# A helical minibinder against a clostridial C_GCAxxG_C_C protein

The surface covered by the binder brought together the target's N-terminal helix, a helix near its C-terminus and the loop leading into that helix. It offered hydrophobic side chains bordered by both acidic and basic ones. The target was a C_GCAxxG_C_C family protein from Clostridia, and the binder was a 77-residue miniprotein that met it with two helices. All structures and outcomes here were computed, and none was measured.

Target sequence: MEDYQLRILSLKNKGYCCSQIMVQLALDLLEKDNEELVNSMKGLCNGLQSGELCGCLSAGAVALTMLLPEDDVRATMELVDWFHNTYGTVNCSELLEGKVKAEVCPAILCRTYEKIREIYDELAD

Starting binder sequence: VSPEQLRENTLWAMYLYADSLIREIAREDPARGARARRRWEAPSAERIELYRRLERTGDLEVVMRALRRMIAALRRP

Backbone model:
Amino acid sequence: MEDYQLRILSLKNKGYCCSQIMVQLALDLLEKDNEELVNSMKGLCNGLQSGELCGCLSAGAVALTMLLPEDDVRATMELVDWFHNTYGTVNCSELLEGKVKAEVCPAILCRTYEKIREIYDELAD
Amino acid sequence: VSPEQLRENTLWAMYLYADSLIREIAREDPARGARARRRWEAPSAERIELYRRLERTGDLEVVMRALRRMIAALRRP
Repeated sequence: MEDYQLRILSLKNKGYCCSQIMVQLALDLLEKDNEELVNSMKGLCNGLQSGELCGCLSAGAVALTMLLPEDDVRATMELVDWFHNTYGTVNCSELLEGKVKAEVCPAILCRTYEKIREIYDELAD
Repeated sequence: VSPEQLRENTLWAMYLYADSLIREIAREDPARGARARRRWEAPSAERIELYRRLERTGDLEVVMRALRRMIAALRRP
């Protein structure tokens, strides 16, 4: 199991949702602490608490702004384009349609985090 | 931790276990890894029924045992 996946499990066991986990993983990469920021990501949980915009994607955009402050617009557009091409929708309720959260959300979180890492590696130079 | 949260956390752990196995297979043979990932990510009536059984009965041990067997089968060609 990858180191970041072990971190995901630890955070999940503390009760964090996808959006909180995503921003915490970004803070880990920056070697920073910001408990208030992580707590604030609760608003993005479960698709804006309403099954709307996916929390992995929305918090992924926040993470890219944290990681790439001078390329944030380009990085965010690339993430959203990739997400849409990969899943066909950005909407939490549509991503979950006919499935259990536990089958969908961890997959999306892992793939989205790895795409963010890829974007970061390409643009950080 | 609520019983519902424990079940969700356990299912997340099973997903990450399956993903880890698929990545191991892919490091040895990328084509086998790709096939294993497609099999795991494809819709599965059996997995859906296991999740429904878990929701209905709460019997996490039985469901986990079945999921482990399905995940172990990913090593087969």

Each variant was built on, and compared with, the best design at that point, called the template. Mutations always refer to the binder.

## The first helix and the N-terminus

Computed against the starting template, L to S at position 16 was negative for binding. From the binder's first helix, L16 had packed against target M1, Q5 and L9, whereas serine only grazed M1, L9 and P106. Binder W12 also lost touch with target I8 and A102. A small polar side chain probably left this largely hydrophobic patch poorly covered.

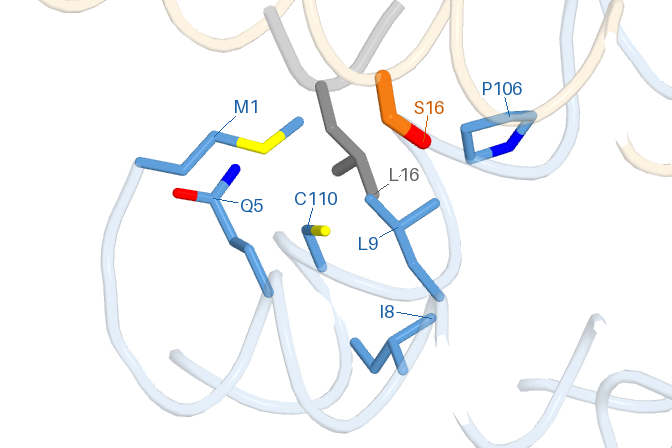
L to S at position 16, with the old side chain gray, the new one orange and target residues, including M1, Q5 and L9, blue. In every panel, a dashed line is a polar contact in that particular model; only those that persist from model to model count as bonds in the text.

Under V to Q at position 1, the interface was predicted to become stronger. The terminal valine had made no lasting contact, and glutamine just brushed target N13. Hydrogen bonds also appeared from binder N9 to target K12 and from binder Y51 to target E103, so the benefit may have been partly indirect. This variant became the template.

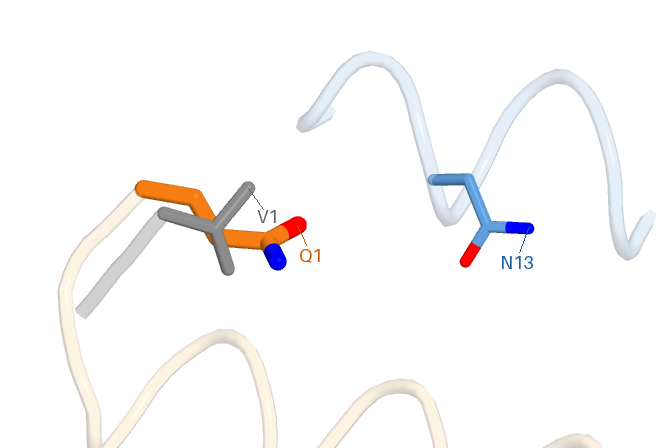
V to Q at position 1, beside target N13.

## The second helix and the interface margins

The variant with R to F at position 23, I to V at position 48 and Y to D at position 51 was modelled as binding much like the template. Position 23, in the first helix, traded a salt bridge with target E114 for packing on target R111. In the second helix, position 48 stayed clear of the target, while D51 gave up the tyrosine's contacts with target V100 and E103 and put a like charge near E103. Gains and losses may have cancelled, and the template was kept.

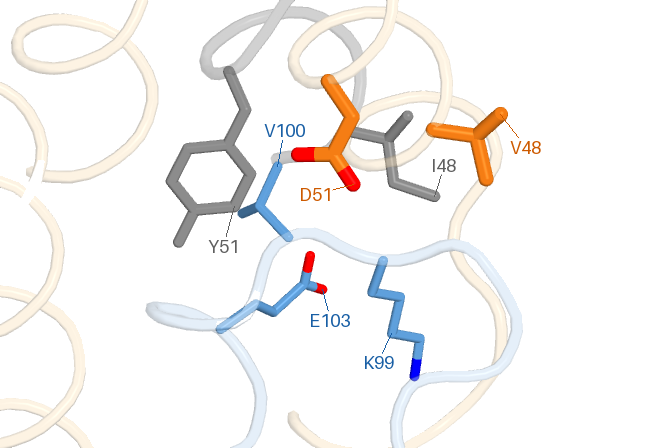
Y to D at position 51 and I to V at position 48, with target K99, V100 and E103.

Taken alone, I to V at position 48 was computed to be flat for binding. Neither side chain touched the target consistently, so removing a methyl group presumably had little to disturb. The mutation was not retained.

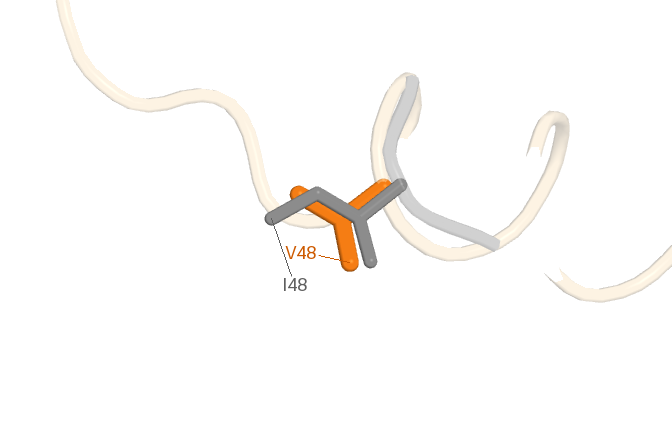
I to V at position 48, with no target residue near enough to be drawn.

With A to E at position 13, the predicted interface became neither stronger nor weaker. Both residues packed on target L9 from the first helix. Glutamate could plausibly supply that contact through its aliphatic stem while leaving its charge in solvent. The template kept alanine.

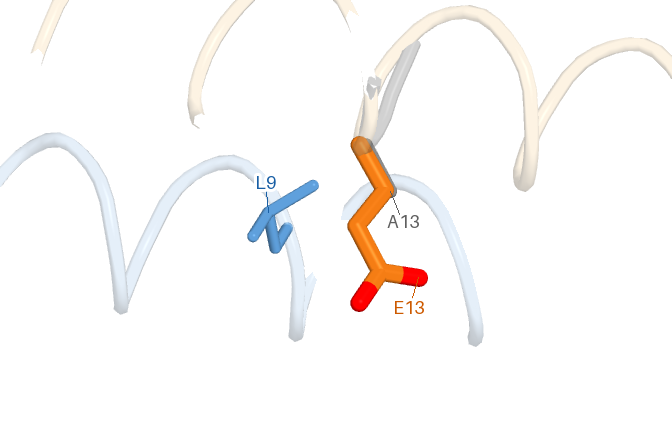
A to E at position 13, next to target L9.

## The middle of the first helix

The variant with D to P at position 19 was predicted to be a far weaker binder than the template. D19 had hydrogen-bonded to target Q5, but with proline no reliable placement of the binder emerged. Proline lacks a backbone amide hydrogen and tends to kink helices, so the damage probably went beyond one lost bond.

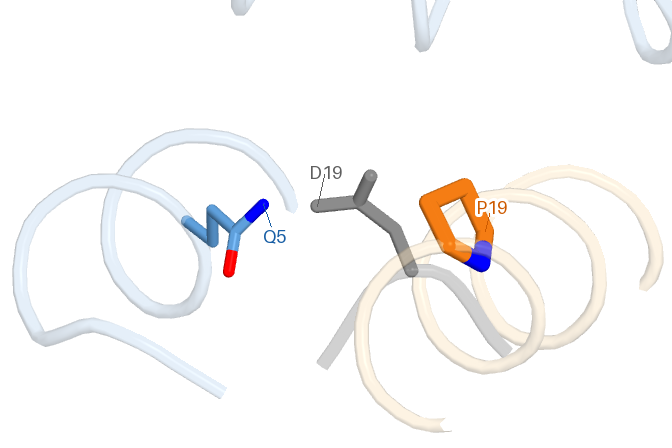
D to P at position 19, near target Q5.

Computed together, Y to M at position 15 and R to L at position 23 were positive for binding. Y15 had rested on target P106 and A107, and the flexible methionine lay on E103 and P106. L23 barely reached the target, giving up the salt bridge to E114, while binder D19 gained one with target R111 and binder L16 added packing on target I8 and P106. Removing the arginine may have made the neighborhood of R111 more favorable, although neither mutation was tested alone. Both entered the template.

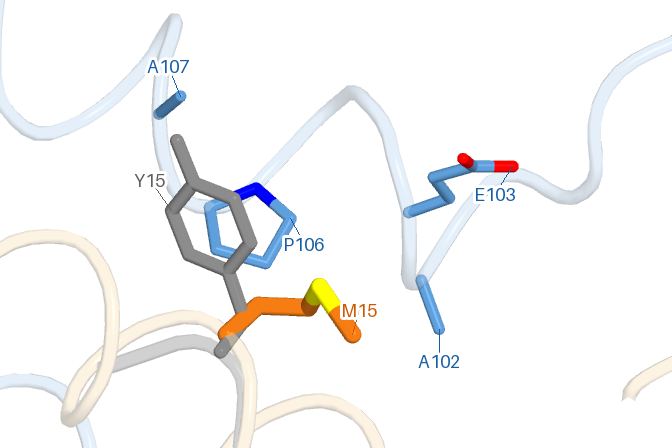
Y to M at position 15, with target A102, E103, P106 and A107.

Under W to S at position 12 and A to I at position 13, the modelled interface became much weaker. W12 had nestled among target I8, K12, A102, C105, P106 and L109, and A13 had touched target L9. The variant could not be positioned with confidence. Loss of the large indole ring was the likeliest cause, particularly as position 13 had tolerated glutamate, but the branched isoleucine could have contributed.

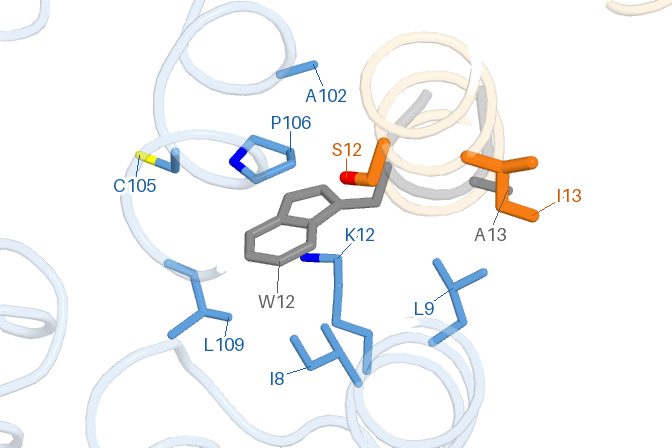
W to S at position 12 and A to I at position 13, with target residues including I8, L9, K12 and P106.

## The polar rim

The variant with E to I at position 41 and R to H at position 47 was predicted to bind far more weakly than the template. Position 41, in the second helix, was marginal to the interface with either side chain. Nearby R47 had formed a salt bridge with target E103, which the shorter, mostly neutral histidine scarcely reached. Binder N9 also lost its hydrogen bond to target K12. The broken charge pair offered a plausible explanation, though its effect was not isolated.

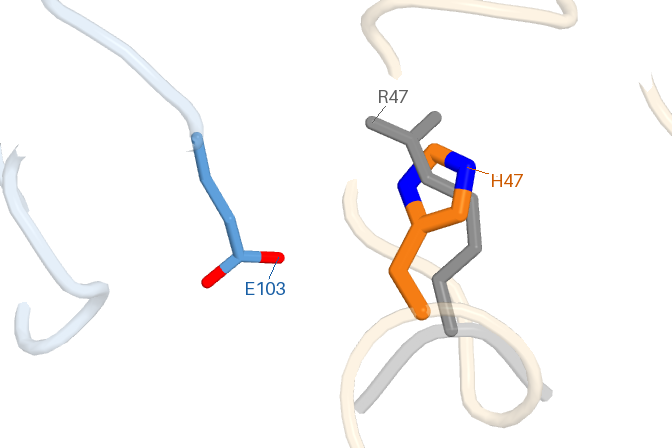
R to H at position 47, opposite target E103.

Computed as a set, M to Y at position 15, S to T at position 20 and L to F at position 23 were strongly negative for binding. Y15 packed on target A102 and E103, leaving the methionine's contact with P106 behind. T20 stayed against target M1 and added a hydrogen bond to Q5, while F23 only skimmed target R111. Binder E8, N9 and L11 all lost contacts, around target K12 and A102. This variant alone could not show which mutation was responsible.

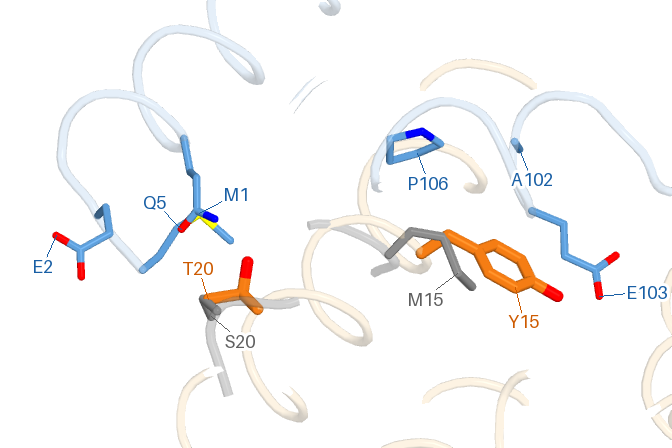
M to Y at position 15 and S to T at position 20, with target residues including M1, Q5, A102 and E103.

With E to M at position 8, D to Y at position 19 and R to Q at position 37, the interface was predicted to weaken greatly. Binder E8 and D19 had formed salt bridges with target K12 and R111 respectively, while binder R37, in the second helix, had lain against R111 despite their like charges. The binder now sat differently, and none of the new residues held a contact. The acidic pair may have helped to fix the first helix in place, and losing it probably outweighed any relief from repulsion.

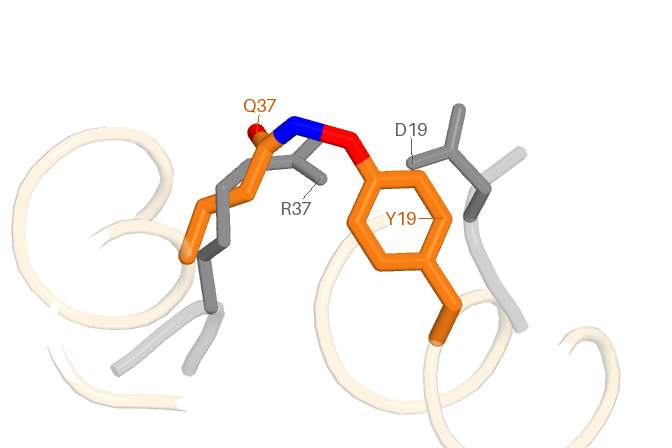
D to Y at position 19 and R to Q at position 37, with the old binder superposed on the new pose and no target residue close enough to draw.

The variant carrying only S to T at position 20 was modelled as a much weaker binder than the template. Threonine again kept the packing on target M1 and bonded to Q5, while binder L16 lost contact with target I8. These small shifts did not explain so large a drop, although a β-branched residue might fit this helical site poorly. The mutation could therefore have accounted for the earlier result with changes at positions 15, 20 and 23.

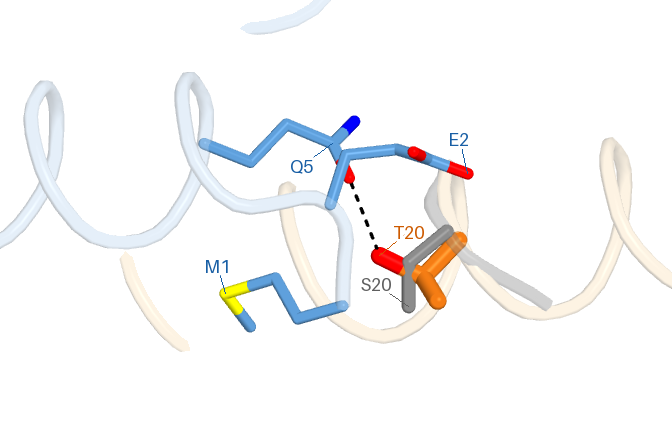
S to T at position 20, with target M1, E2 and Q5.

## The hydrophobic center and its neighbors

Computed against the template, M to Y at position 15, P to N at position 43 and Y to D at position 51 were jointly positive for binding. The restored Y15 spread over target V100, A102 and E103. In the second helix, position 43 made no steady contact before or after, and D51 still touched target V100 but no longer E103. Binder W12 gained target I21 in place of C105, and binder Q1 bonded to the backbone of target N13.

Both Y15 and D51 had appeared in variants that brought no predicted gain, so their value probably depended on context. The smaller residue at position 51 may have left room for Y15 at V100, but no single mutation could be credited. All three were carried forward.

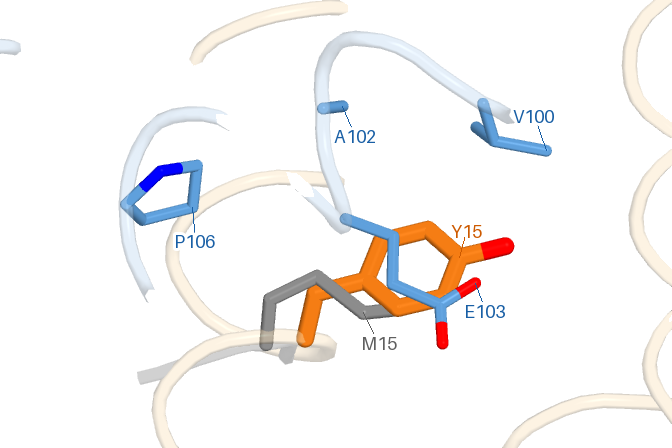
M to Y at position 15, with target V100, A102, E103 and P106.

Under L to F at position 16 and D to L at position 19, the predicted interface became weaker. F16 kept target Q5 and L9 and reached I8 and P106, but left M1. L19 packed on target A107 at the expense of the salt bridge with R111. Binder Q1, E8 and L11 also lost contacts, and the added hydrophobic packing apparently did not make up for these losses.

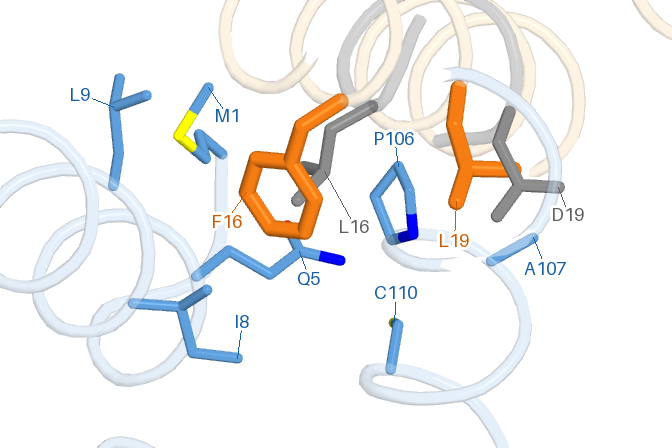
L to F at position 16 and D to L at position 19, with target residues including M1, I8, P106 and A107.

The variant with W to F at position 12, Y to W at position 15 and L to R at position 23 was expected to bind far less well than the template. F12 retained target I8, K12 and P106 but lost I21, A102 and L109. W15 shifted from target V100, A102 and E103 to P106 and A107, and R23 recovered its salt bridge with target E114. A smaller ring probably underfilled the site of W12, although the other mutations may have shared the blame.

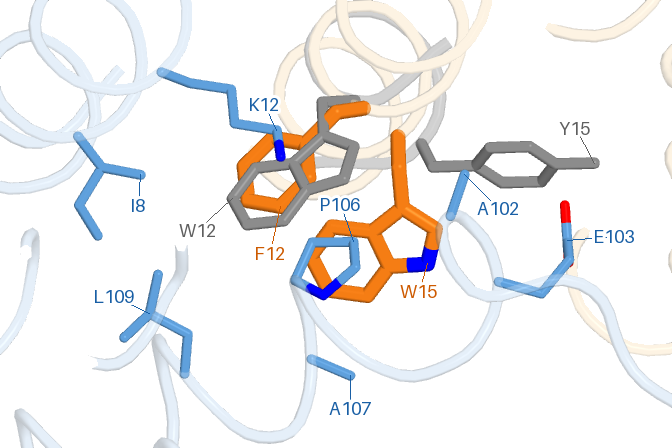
W to F at position 12 and Y to W at position 15, with target residues including I8, K12, P106 and L109.

Computed together, Q to R at position 1, L to Y at position 11 and D to E at position 51 were strongly negative for binding. R1 lost the hydrogen bond to the backbone of target N13, whereas Y11, in the first helix, and E51 still packed on target A102 and V100 respectively. Binder N9 came away from target K12, and binder Y15 from target V100. Arginine may have been unwelcome near target K12 and K14, but the cause remained unresolved.

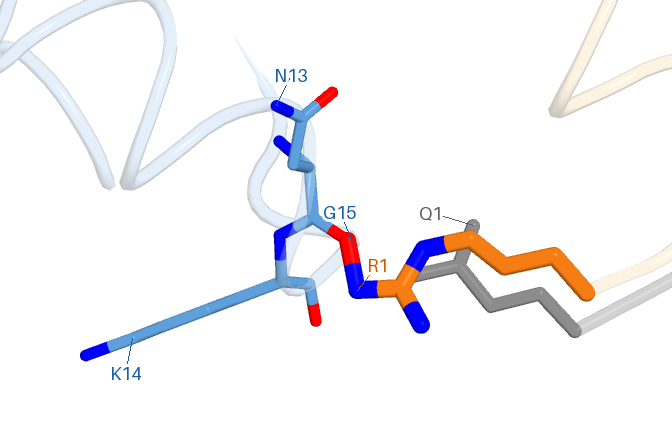
Q to R at position 1, with target N13, K14 and G15.

## The interface as a whole

The best design was the template formed by the mutations at positions 15, 43 and 51. It differed from the start by V to Q at position 1, R to L at position 23, P to N at position 43 and Y to D at position 51, with position 15 back at tyrosine. It was predicted to bind far better than the starting design, through a confidently modelled interface.

Final binder sequence: QSPEQLRENTLWAMYLYADSLILEIAREDPARGARARRRWEANSAERIELDRRLERTGDLEVVMRALRRMIAALRRP

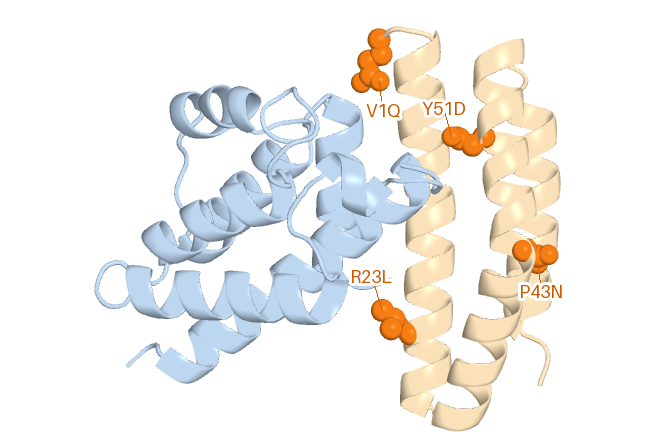
The final complex, with the target pale blue, the binder pale orange and side chains that differ from the start shown as orange spheres.

The predictions favored a hydrophobic center on the binder's first helix: tryptophan at position 12 among target I8, K12, I21, A102, P106 and L109, and leucine at position 16 against target M1, Q5 and L9. Position 15 accepted tyrosine or methionine near target E103, depending on its neighbors.

Around that center, the favored designs matched the target's charges, pairing binder E8 with K12, binder D19 with R111, binder R27 with E2 and binder R47 with E103. Glutamine suited position 1, near target N13, and serine suited position 20. The salt bridge from position 23 appeared dispensable, and positions 13 and 48 each tolerated a substitution.

The clearest changes to avoid, each predicted to weaken binding on its own, were serine at position 16, proline at position 19 and threonine at position 20. Evidence from combined mutations also argued against shrinking W12 or removing the charges at positions 8, 19 and 47.